# Editing a minibinder against Sinobaca thioredoxin

The target is thioredoxin from Sinobaca.

Target sequence: MEQINKEQLKQLKETSSGAVFYASPFCRTCQIAERVIEPMRKLYDVPFYKVNINEIPQEAVTEKIQSVPCLIVFKDGEPVKKMYTFDNPPYVLEQLHGELQSTLK

Starting binder sequence: QQQQQSGGESVEEMIRELEDLMPLMTKYIQILLEMYEEDKKKDDGDGLISREELLAIIAQFKAAMERQRALMRRLREEARREERRRQ

Modelled complex:
């Protein structure tokens, strides 16, 4: 999963679609969540990015991120889904399927 | 065009979404297993996801897929009832 900086994140949020995974390097639950999400990244035709929230702390204020890990789906620059729990991978996949187009078929 | 606005999906749309979702769940499990095996090769086999956690995730997917199959059967019955009412 590609890590992006503040400028790349701003460009995404202007007009692009994708999923942004917010994490911290010292967060065990973030590491586990990343492993759950990584296979999902290969199922969809939009990019999945990782943001170290410690490098862009204003993002927590802007997107009202209450904790990490957090996954936000953006469609045409707008946040359309926000997820904090990744301990039920089928449910996470169901939520993404409602918002994203798969690469299968 | 559909005149009924319920704020939800039609039965036919729900069936199609489930049909699309099932292959994704299977592909997810395949990719997860490949990643687990690659992580085990890199180090002493102490990857981020334990074997027990992996099996629990697979069991979660098997249960979810079975629920979706049962839901599809019920939705198909409902669609047949609606078709009979139109005739």
């Amino acid at each position: 999963m590609e890590q992006i900086n503040k400028e790349q994140l701003k460009q995404l949020k202007e007009t692009s679609s994708g999923a942004v995974f917010y994490a911290s390097p010292f967060c065990r639950t973030c590491q586990i969540a990343e492993r759950v999400i990584e296979p999902m990244r290969k199922l969809y035709d939009v990019p999945f990015y990782k943001v170290n929230i410690n490098e862009i702390p204003q993002e927590a204020v802007t997107e009202k991120i209450q904790s990490v890990p957090c996954l936000i789906v953006f469609k045409d620059g707008e946040p359309v889904k926000k997820m904090y729990t990744f301990d039920n991978p089928p449910y996470v996949l169901e939520q993404l399927h409602g918002e994203l187009q798969s690469t299968l078929k | 065009q559909q005149q009924q606005q319920s704020g939800g999906e039609s039965v036919e749309e729900m069936i199609r979404e489930l049909e699309d979702l099932m292959p994704l769940m299977t592909k997810y499990i395949q990719i997860l297993l490949e990643m687990y095996e690659e992580d085990k090769k890199k180090d002493d086999g102490d990857g981020l996801i334990s074997r027990e956690e992996l099996l629990a995730i697979i069991a979660q997917f098997k249960a979810a897929m079975e629920r979706q199959r049962a839901l599809m059967r019920r939705l198909r019955e409902e669609a047949r009832r609606e078709e009979r009412r139109r005739q």

All structures and outcomes here are computed rather than measured, so real binding may differ.

## The target's R35 and H97

In round 1, with R16L, D39I and R85E in the binder, predicted binding comes out weaker than for the starting design. The binder's D39, on helix 1, forms a salt bridge with the target's R35, which uncharged isoleucine cannot replace. The binder's M35 also loses touch with target E38. Positions 16 and 85 make no lasting contact before or after, so the lost bridge is the likeliest cause, though the edits are not tested separately.

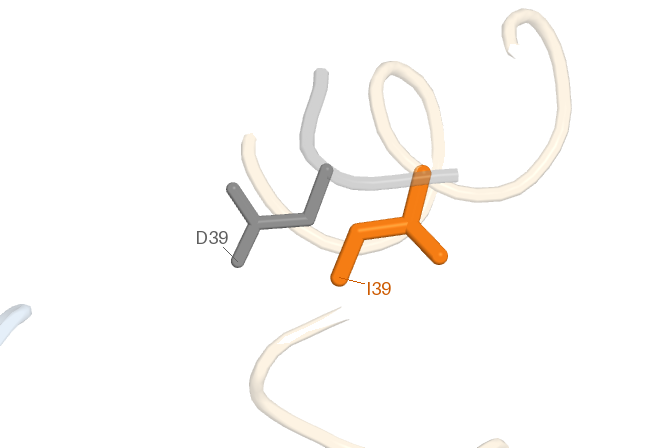
D39I, with the old binder laid onto the new pose and no target residue near enough to draw; close-ups show old side chains in gray, new ones in orange and target residues in blue. Throughout, dashed lines are the polar contacts of just the one model drawn; the text counts only contacts that most of the models share.

In round 2, after L21T, L24Y and L48E, predicted affinity holds, and the starting design stays. On helix 1, the smaller T21 keeps target H97 but lets go of E94. The larger Y24 keeps target L43 and H97, trading S102 and L104 for Y44 and L93. Loop position 48 only grazes target R35 either way. That arginine changes salt-bridge partners, from the binder's D39 to its E53. Gains and losses may simply cancel.

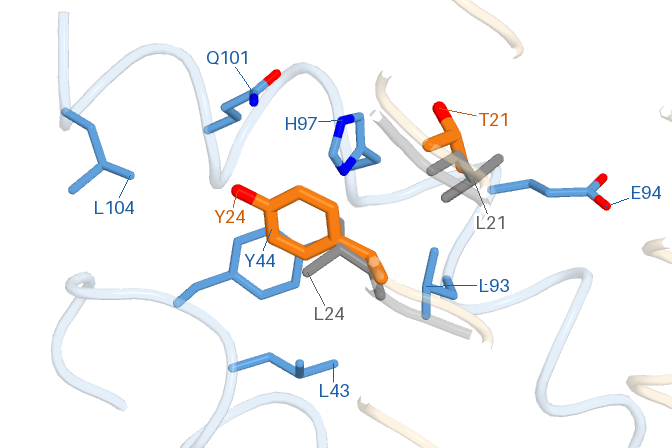
L24Y and L21T beside target L43, Y44, L93, E94 and H97.

## Around the target's P39 and P90

Swapped into the starting design in round 3, P23E, M25L and Q60M impair modelled binding. On helix 2, Q60 hydrogen-bonds to the backbone of target D87. Methionine lies against target D87, N88 and P90 but cannot supply that bond. On helix 1, L25 loses methionine's reach to target E94, while position 23 still only brushes the target's tail. The binder's Q68 also loses its hydrogen bond to target E94, and its L21 parts from H97. Several small losses may add up.

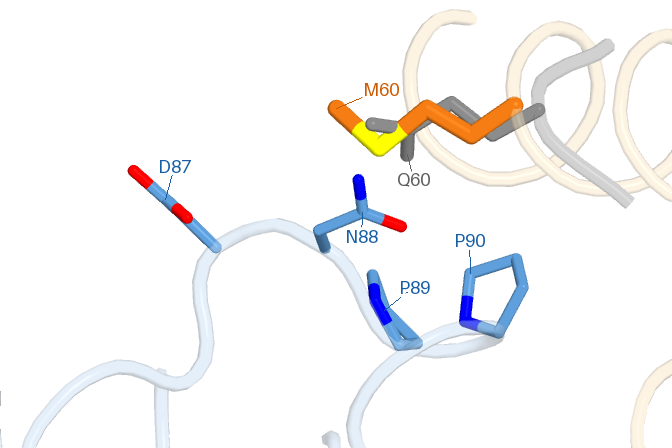
Q60M beside target D87, N88, P89 and P90.

In round 4, according to the structural model, Y28K, I31P and F61L sharply decrease binding. The variant cannot be placed reliably, so only the old contacts offer clues. On helix 1, Y28 hydrogen-bonds to the backbone of target V36 and rests against P39, M40 and L43, while I31 meets target P39 and K42. On helix 2, F61 covers target P89, P90 and L93. Putting a charge on a greasy surface, placing proline within a helix and removing an aromatic ring could each do harm.

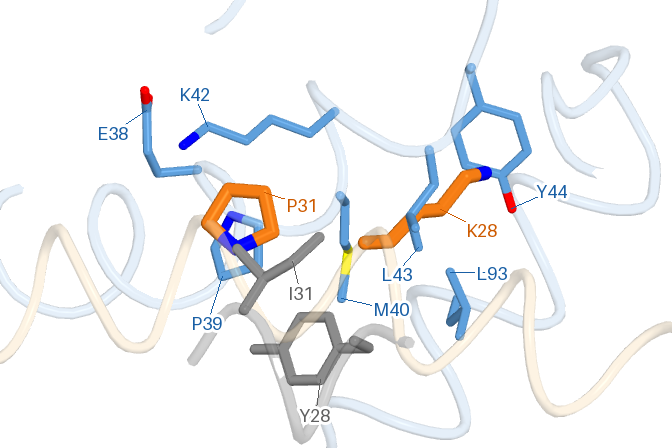
Y28K and I31P, with the variant laid onto the earlier pose, near target P39, M40, K42 and L43.

Applied to the starting design in round 5, E17K, M25E and Q68L are predicted to be binding-neutral and are not kept. K17 gives up a faint contact with target H97. E25 only skims target P90 and L93, where methionine sat snugly, and L68 cannot hydrogen-bond to target E94. New hydrophobic contacts may compensate, as the binder's L24 and Y28 reach target L93 and its I31 reaches L43. Neither M25 nor Q68 appears indispensable.

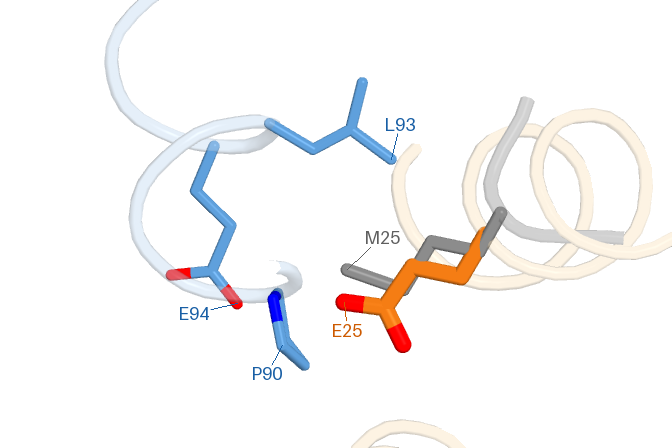
M25E beside target P90, L93 and E94.

In round 6, with F61W alone, predicted binding comes out weaker than for the starting design. Tryptophan touches the same target residues as phenylalanine, P89, P90 and L93, but the binder's M25 and Q60 both lose P90. Contacts gained elsewhere, including a salt bridge from binder E53 to target R28, do not make up the difference. The larger ring probably disturbs the fit of its neighbors.

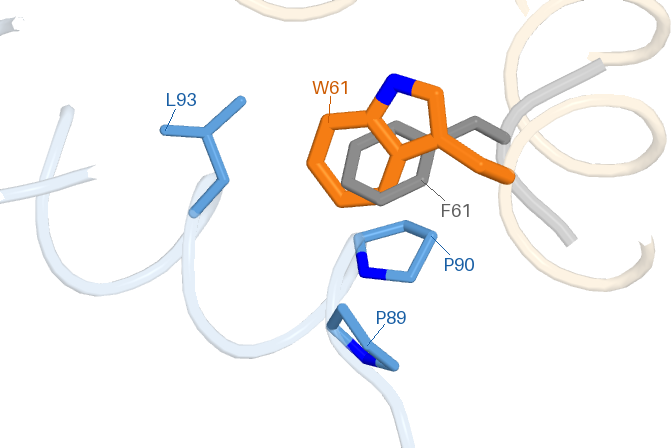
F61W against target P89, P90 and L93.

## The target's I32 and the binder's loop

In round 7, as a result of L24Y, E53M and I57W, predicted affinity increases, and all three edits are carried forward. Y24 lies against target L43, Y44 and H97. On helix 2, E53 has no lasting contact, whereas M53 reaches target I32. W57 keeps isoleucine's contact with target P89 and extends to I32 and V36. The binder's L48 also settles against target I32, and its D46 takes over the R35 salt bridge from D39, although Q60 loses its bond to target D87.

Burying the hydrophobic patch at target I32 and V36 is a plausible source of the gain. L24Y also appears in the neutral round 2, which points toward the helix 2 pair without isolating either edit.

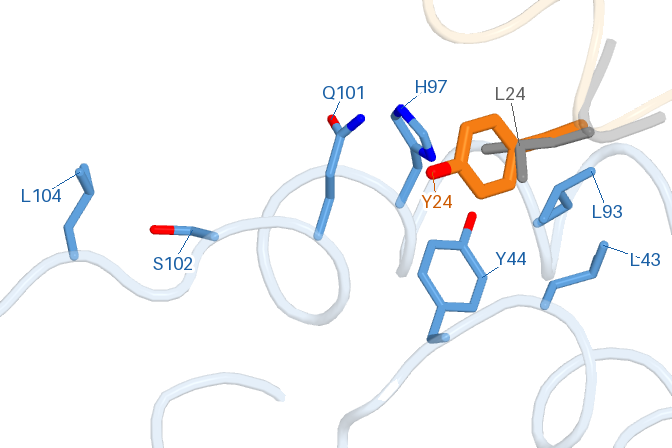
L24Y among target L43, Y44, L93, H97 and Q101.

Swapped into the best design so far in round 8, K27W, I49E and Q60W severely impair modelled binding. No trustworthy arrangement of the complex emerges. Before the edits, helix 1's K27 leans on target L43, the loop's I49 on R35, and helix 2's Q60 on N88 and P90. The tryptophans may be too bulky, or glutamate may unsettle the loop even though an acid might seem to suit a nearby arginine.

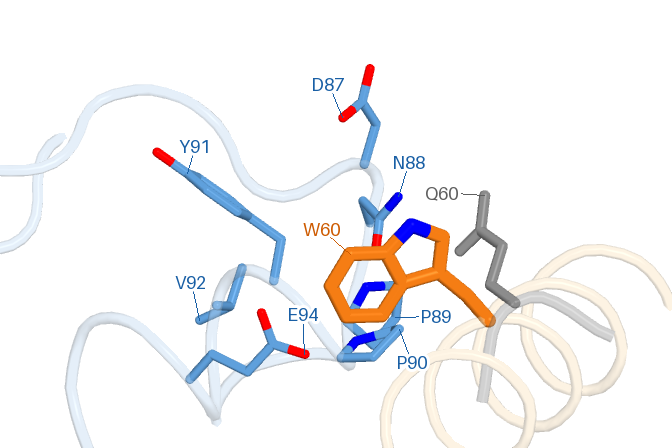
Q60W, with the variant laid onto the earlier pose, near target D87, N88, P89 and P90.

In round 9, according to the structural model, L48V leaves binding unaffected, so leucine stays. The shorter valine keeps target Q31, I32 and R35 but no longer reaches R28. The salt bridge to target R35 passes from the binder's D46 back to D39. This loop position seems to tolerate a smaller hydrophobic side chain, and either aspartate seems able to serve the arginine.

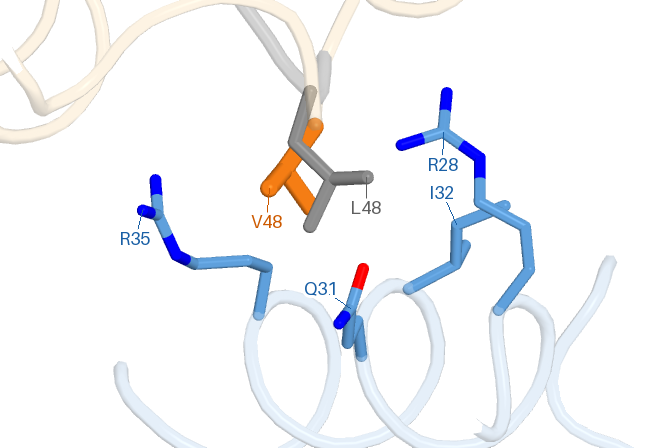
L48V beside target R28, Q31, I32 and R35.

## The rim of the interface

Applied to the best design so far in round 10, P23S favors predicted binding and is carried forward. Neither residue makes lasting contact with the target, so contacts do not explain the gain. Proline lacks the backbone NH that a helix uses for hydrogen bonding, and replacing it may steady helix 1 next to the contacting L21 and Y24.

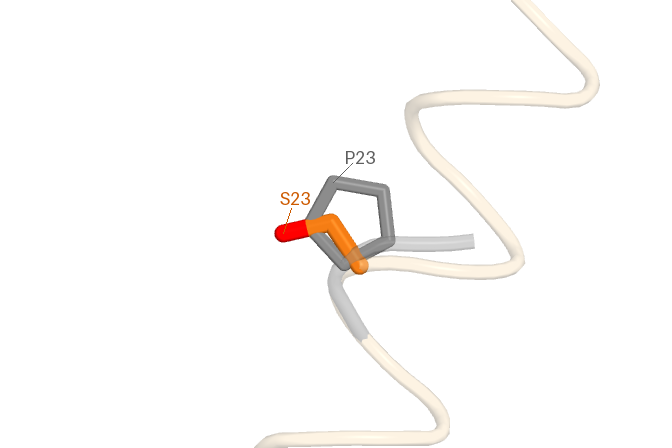
P23S, with no target residue near enough to draw.

In round 11, with L71R, predicted binding comes out about equal to the best design so far, and the edit is dropped. This helix 2 position stays clear of the target with either side chain, so the new charge has no evident partner there.

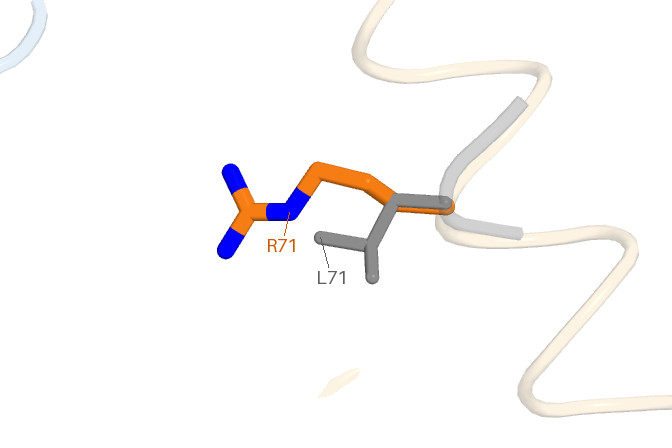
L71R, with no target residue close enough to appear.

In round 12, after D20S, predicted affinity holds, and aspartate is retained. On helix 1, serine preserves the hydrogen bond to target H97 and adds another to Q101, while the binder's Y28 gains target L93. The negative charge seems unnecessary. An extra hydrogen bond at the rim may be worth little because water competes for the same groups.

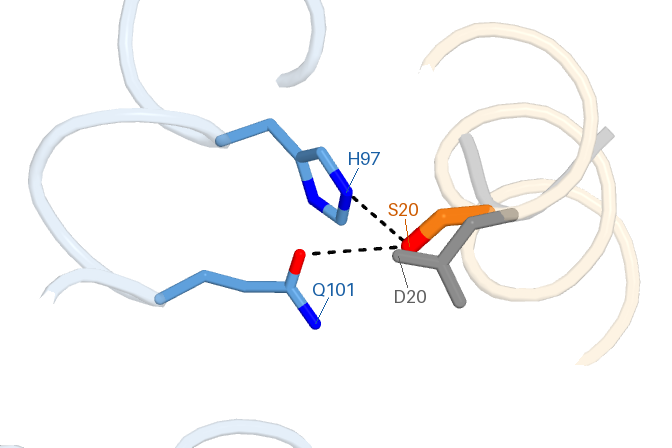
D20S beside target H97 and Q101.

## The two helices and their flanking loops

Swapped into the best design so far in round 13, D20N, Y28I and Q60T impair modelled binding. N20 still hydrogen-bonds to target H97, and the shorter T60 keeps P90 but loses N88. I28 retains target M40 and L43 and gains L93, but gives up P39, P89 and the bond to the V36 backbone. Nearby, the binder's I31 loses target K42 and L43. Tyrosine combines a broad ring with a hydroxyl, and isoleucine has neither, which makes Y28I the leading suspect.

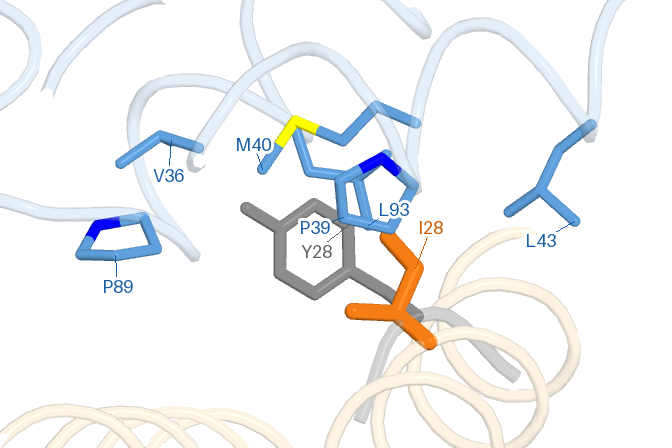
Y28I among target V36, P39, M40, L43, P89 and L93.

In round 14, according to the structural model, E34H leaves binding unaffected, and it is not adopted. Neither side chain at this helix 1 position engages the target, which probably explains why losing the charge matters little.

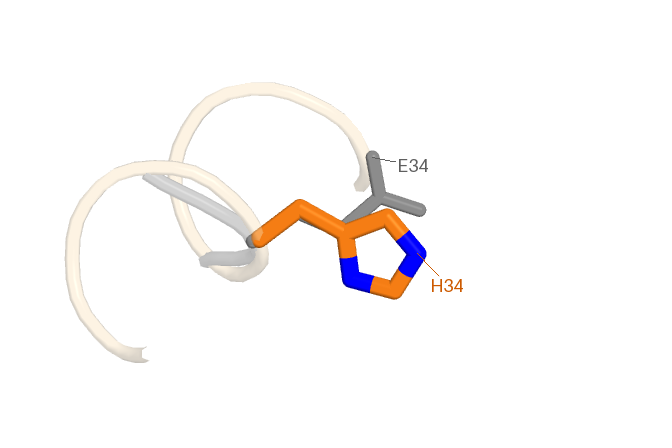
E34H, with no target residue within drawing range.

Applied to the best design so far in round 15, L21P, L32E and I49A strongly disfavor predicted binding. L21 nestles against target L93, E94 and H97, and proline loses all of these while probably distorting helix 1. The binder's Y24 shifts from target L43 and Y44 toward L93 and L104, and its Y28 leaves P89. A49 still touches target R35. E32, replacing a leucine that only grazes target P39, even forms a salt bridge with R35, but this does not rescue the variant.

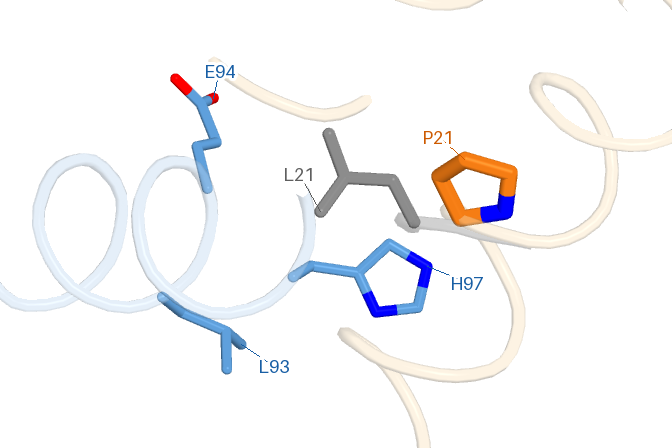
L21P beside target L93, E94 and H97.

In round 16, with D46L, F61Y and R67I, predicted binding comes out far weaker than for the best design so far, and the binder sits in a different pose. In the loop, L46 touches target R35 but cannot form aspartate's salt bridge. On helix 2, Y61 keeps target P90 and loses P89, while I67 drops a marginal contact with E94. The lost charge pair and a hydroxyl added at a nonpolar site are both plausible causes, though the shifted pose makes blame hard to assign.

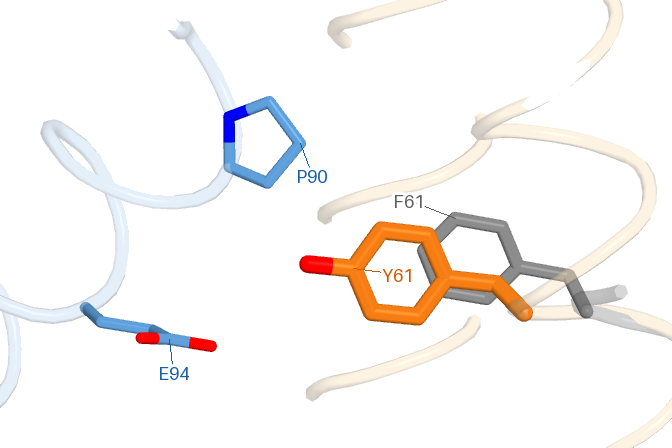
F61Y, with the old binder laid onto the new pose, near target P90 and E94.

In round 17, after G8P, predicted affinity holds, and glycine stays. Position 8 lies in the loop before helix 1 and has no lasting target contact in either form. Proline is probably tolerated because it interrupts no contacting helix here.

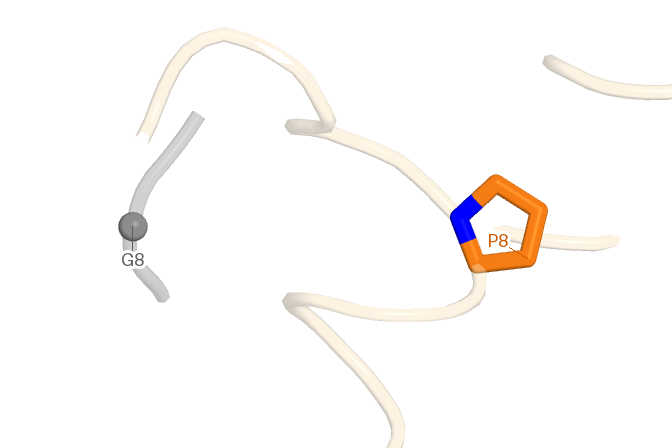
G8P, with the old binder laid onto the new pose and no target residue near enough to draw.

## What this target wants

The best design overall comes from round 10 and carries P23S, L24Y, E53M and I57W. It is predicted to bind better than the starting design, with a confidently modelled interface.

Final binder sequence: QQQQQSGGESVEEMIRELEDLMSYMTKYIQILLEMYEEDKKKDDGDGLISREMLLAWIAQFKAAMERQRALMRRLREEARREERRRQ

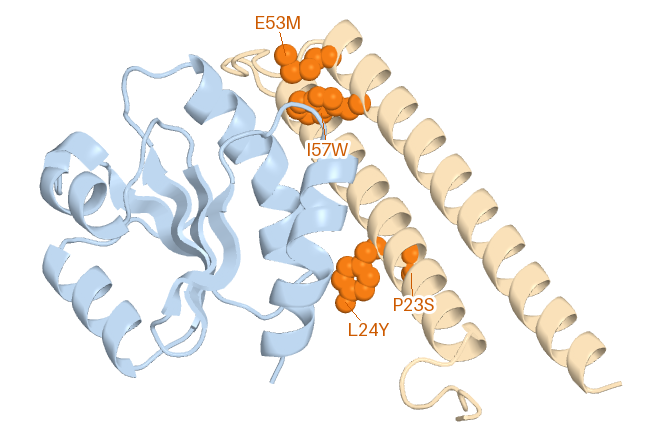
The final complex, with the target in pale blue, the binder in pale orange and the side chains that differ from the start as orange spheres.

The predictions favor a broad hydrophobic face with polar contacts around it. On binder helix 1, tyrosine at 28 covers target P39, M40, L43 and P89 while bonding to the V36 backbone. Leucine at 21 meets target L93, E94 and H97, tyrosine at 24 meets L43, Y44 and H97, and isoleucine at 31 meets P39, K42 and L43. A small polar residue at 20 can bond to target H97.

On helix 2, the predictions favor phenylalanine at 61 over target P89 and P90, with methionine at 53 and tryptophan at 57 covering target I32, helped by leucine or valine at loop position 48. Glutamine is the safest choice at 60, though its replacements appear only alongside other edits. Target R35 appears to want an acidic partner, such as aspartate at binder position 46 or 39.

The predictions argue against proline in the contacting stretch of helix 1, a larger ring at 61, replacing Y28, and leaving target R35 without a salt bridge. They also caution against judging by contacts alone: an added hydrogen bond can bring no modelled gain, while an edit that never touches the target can help.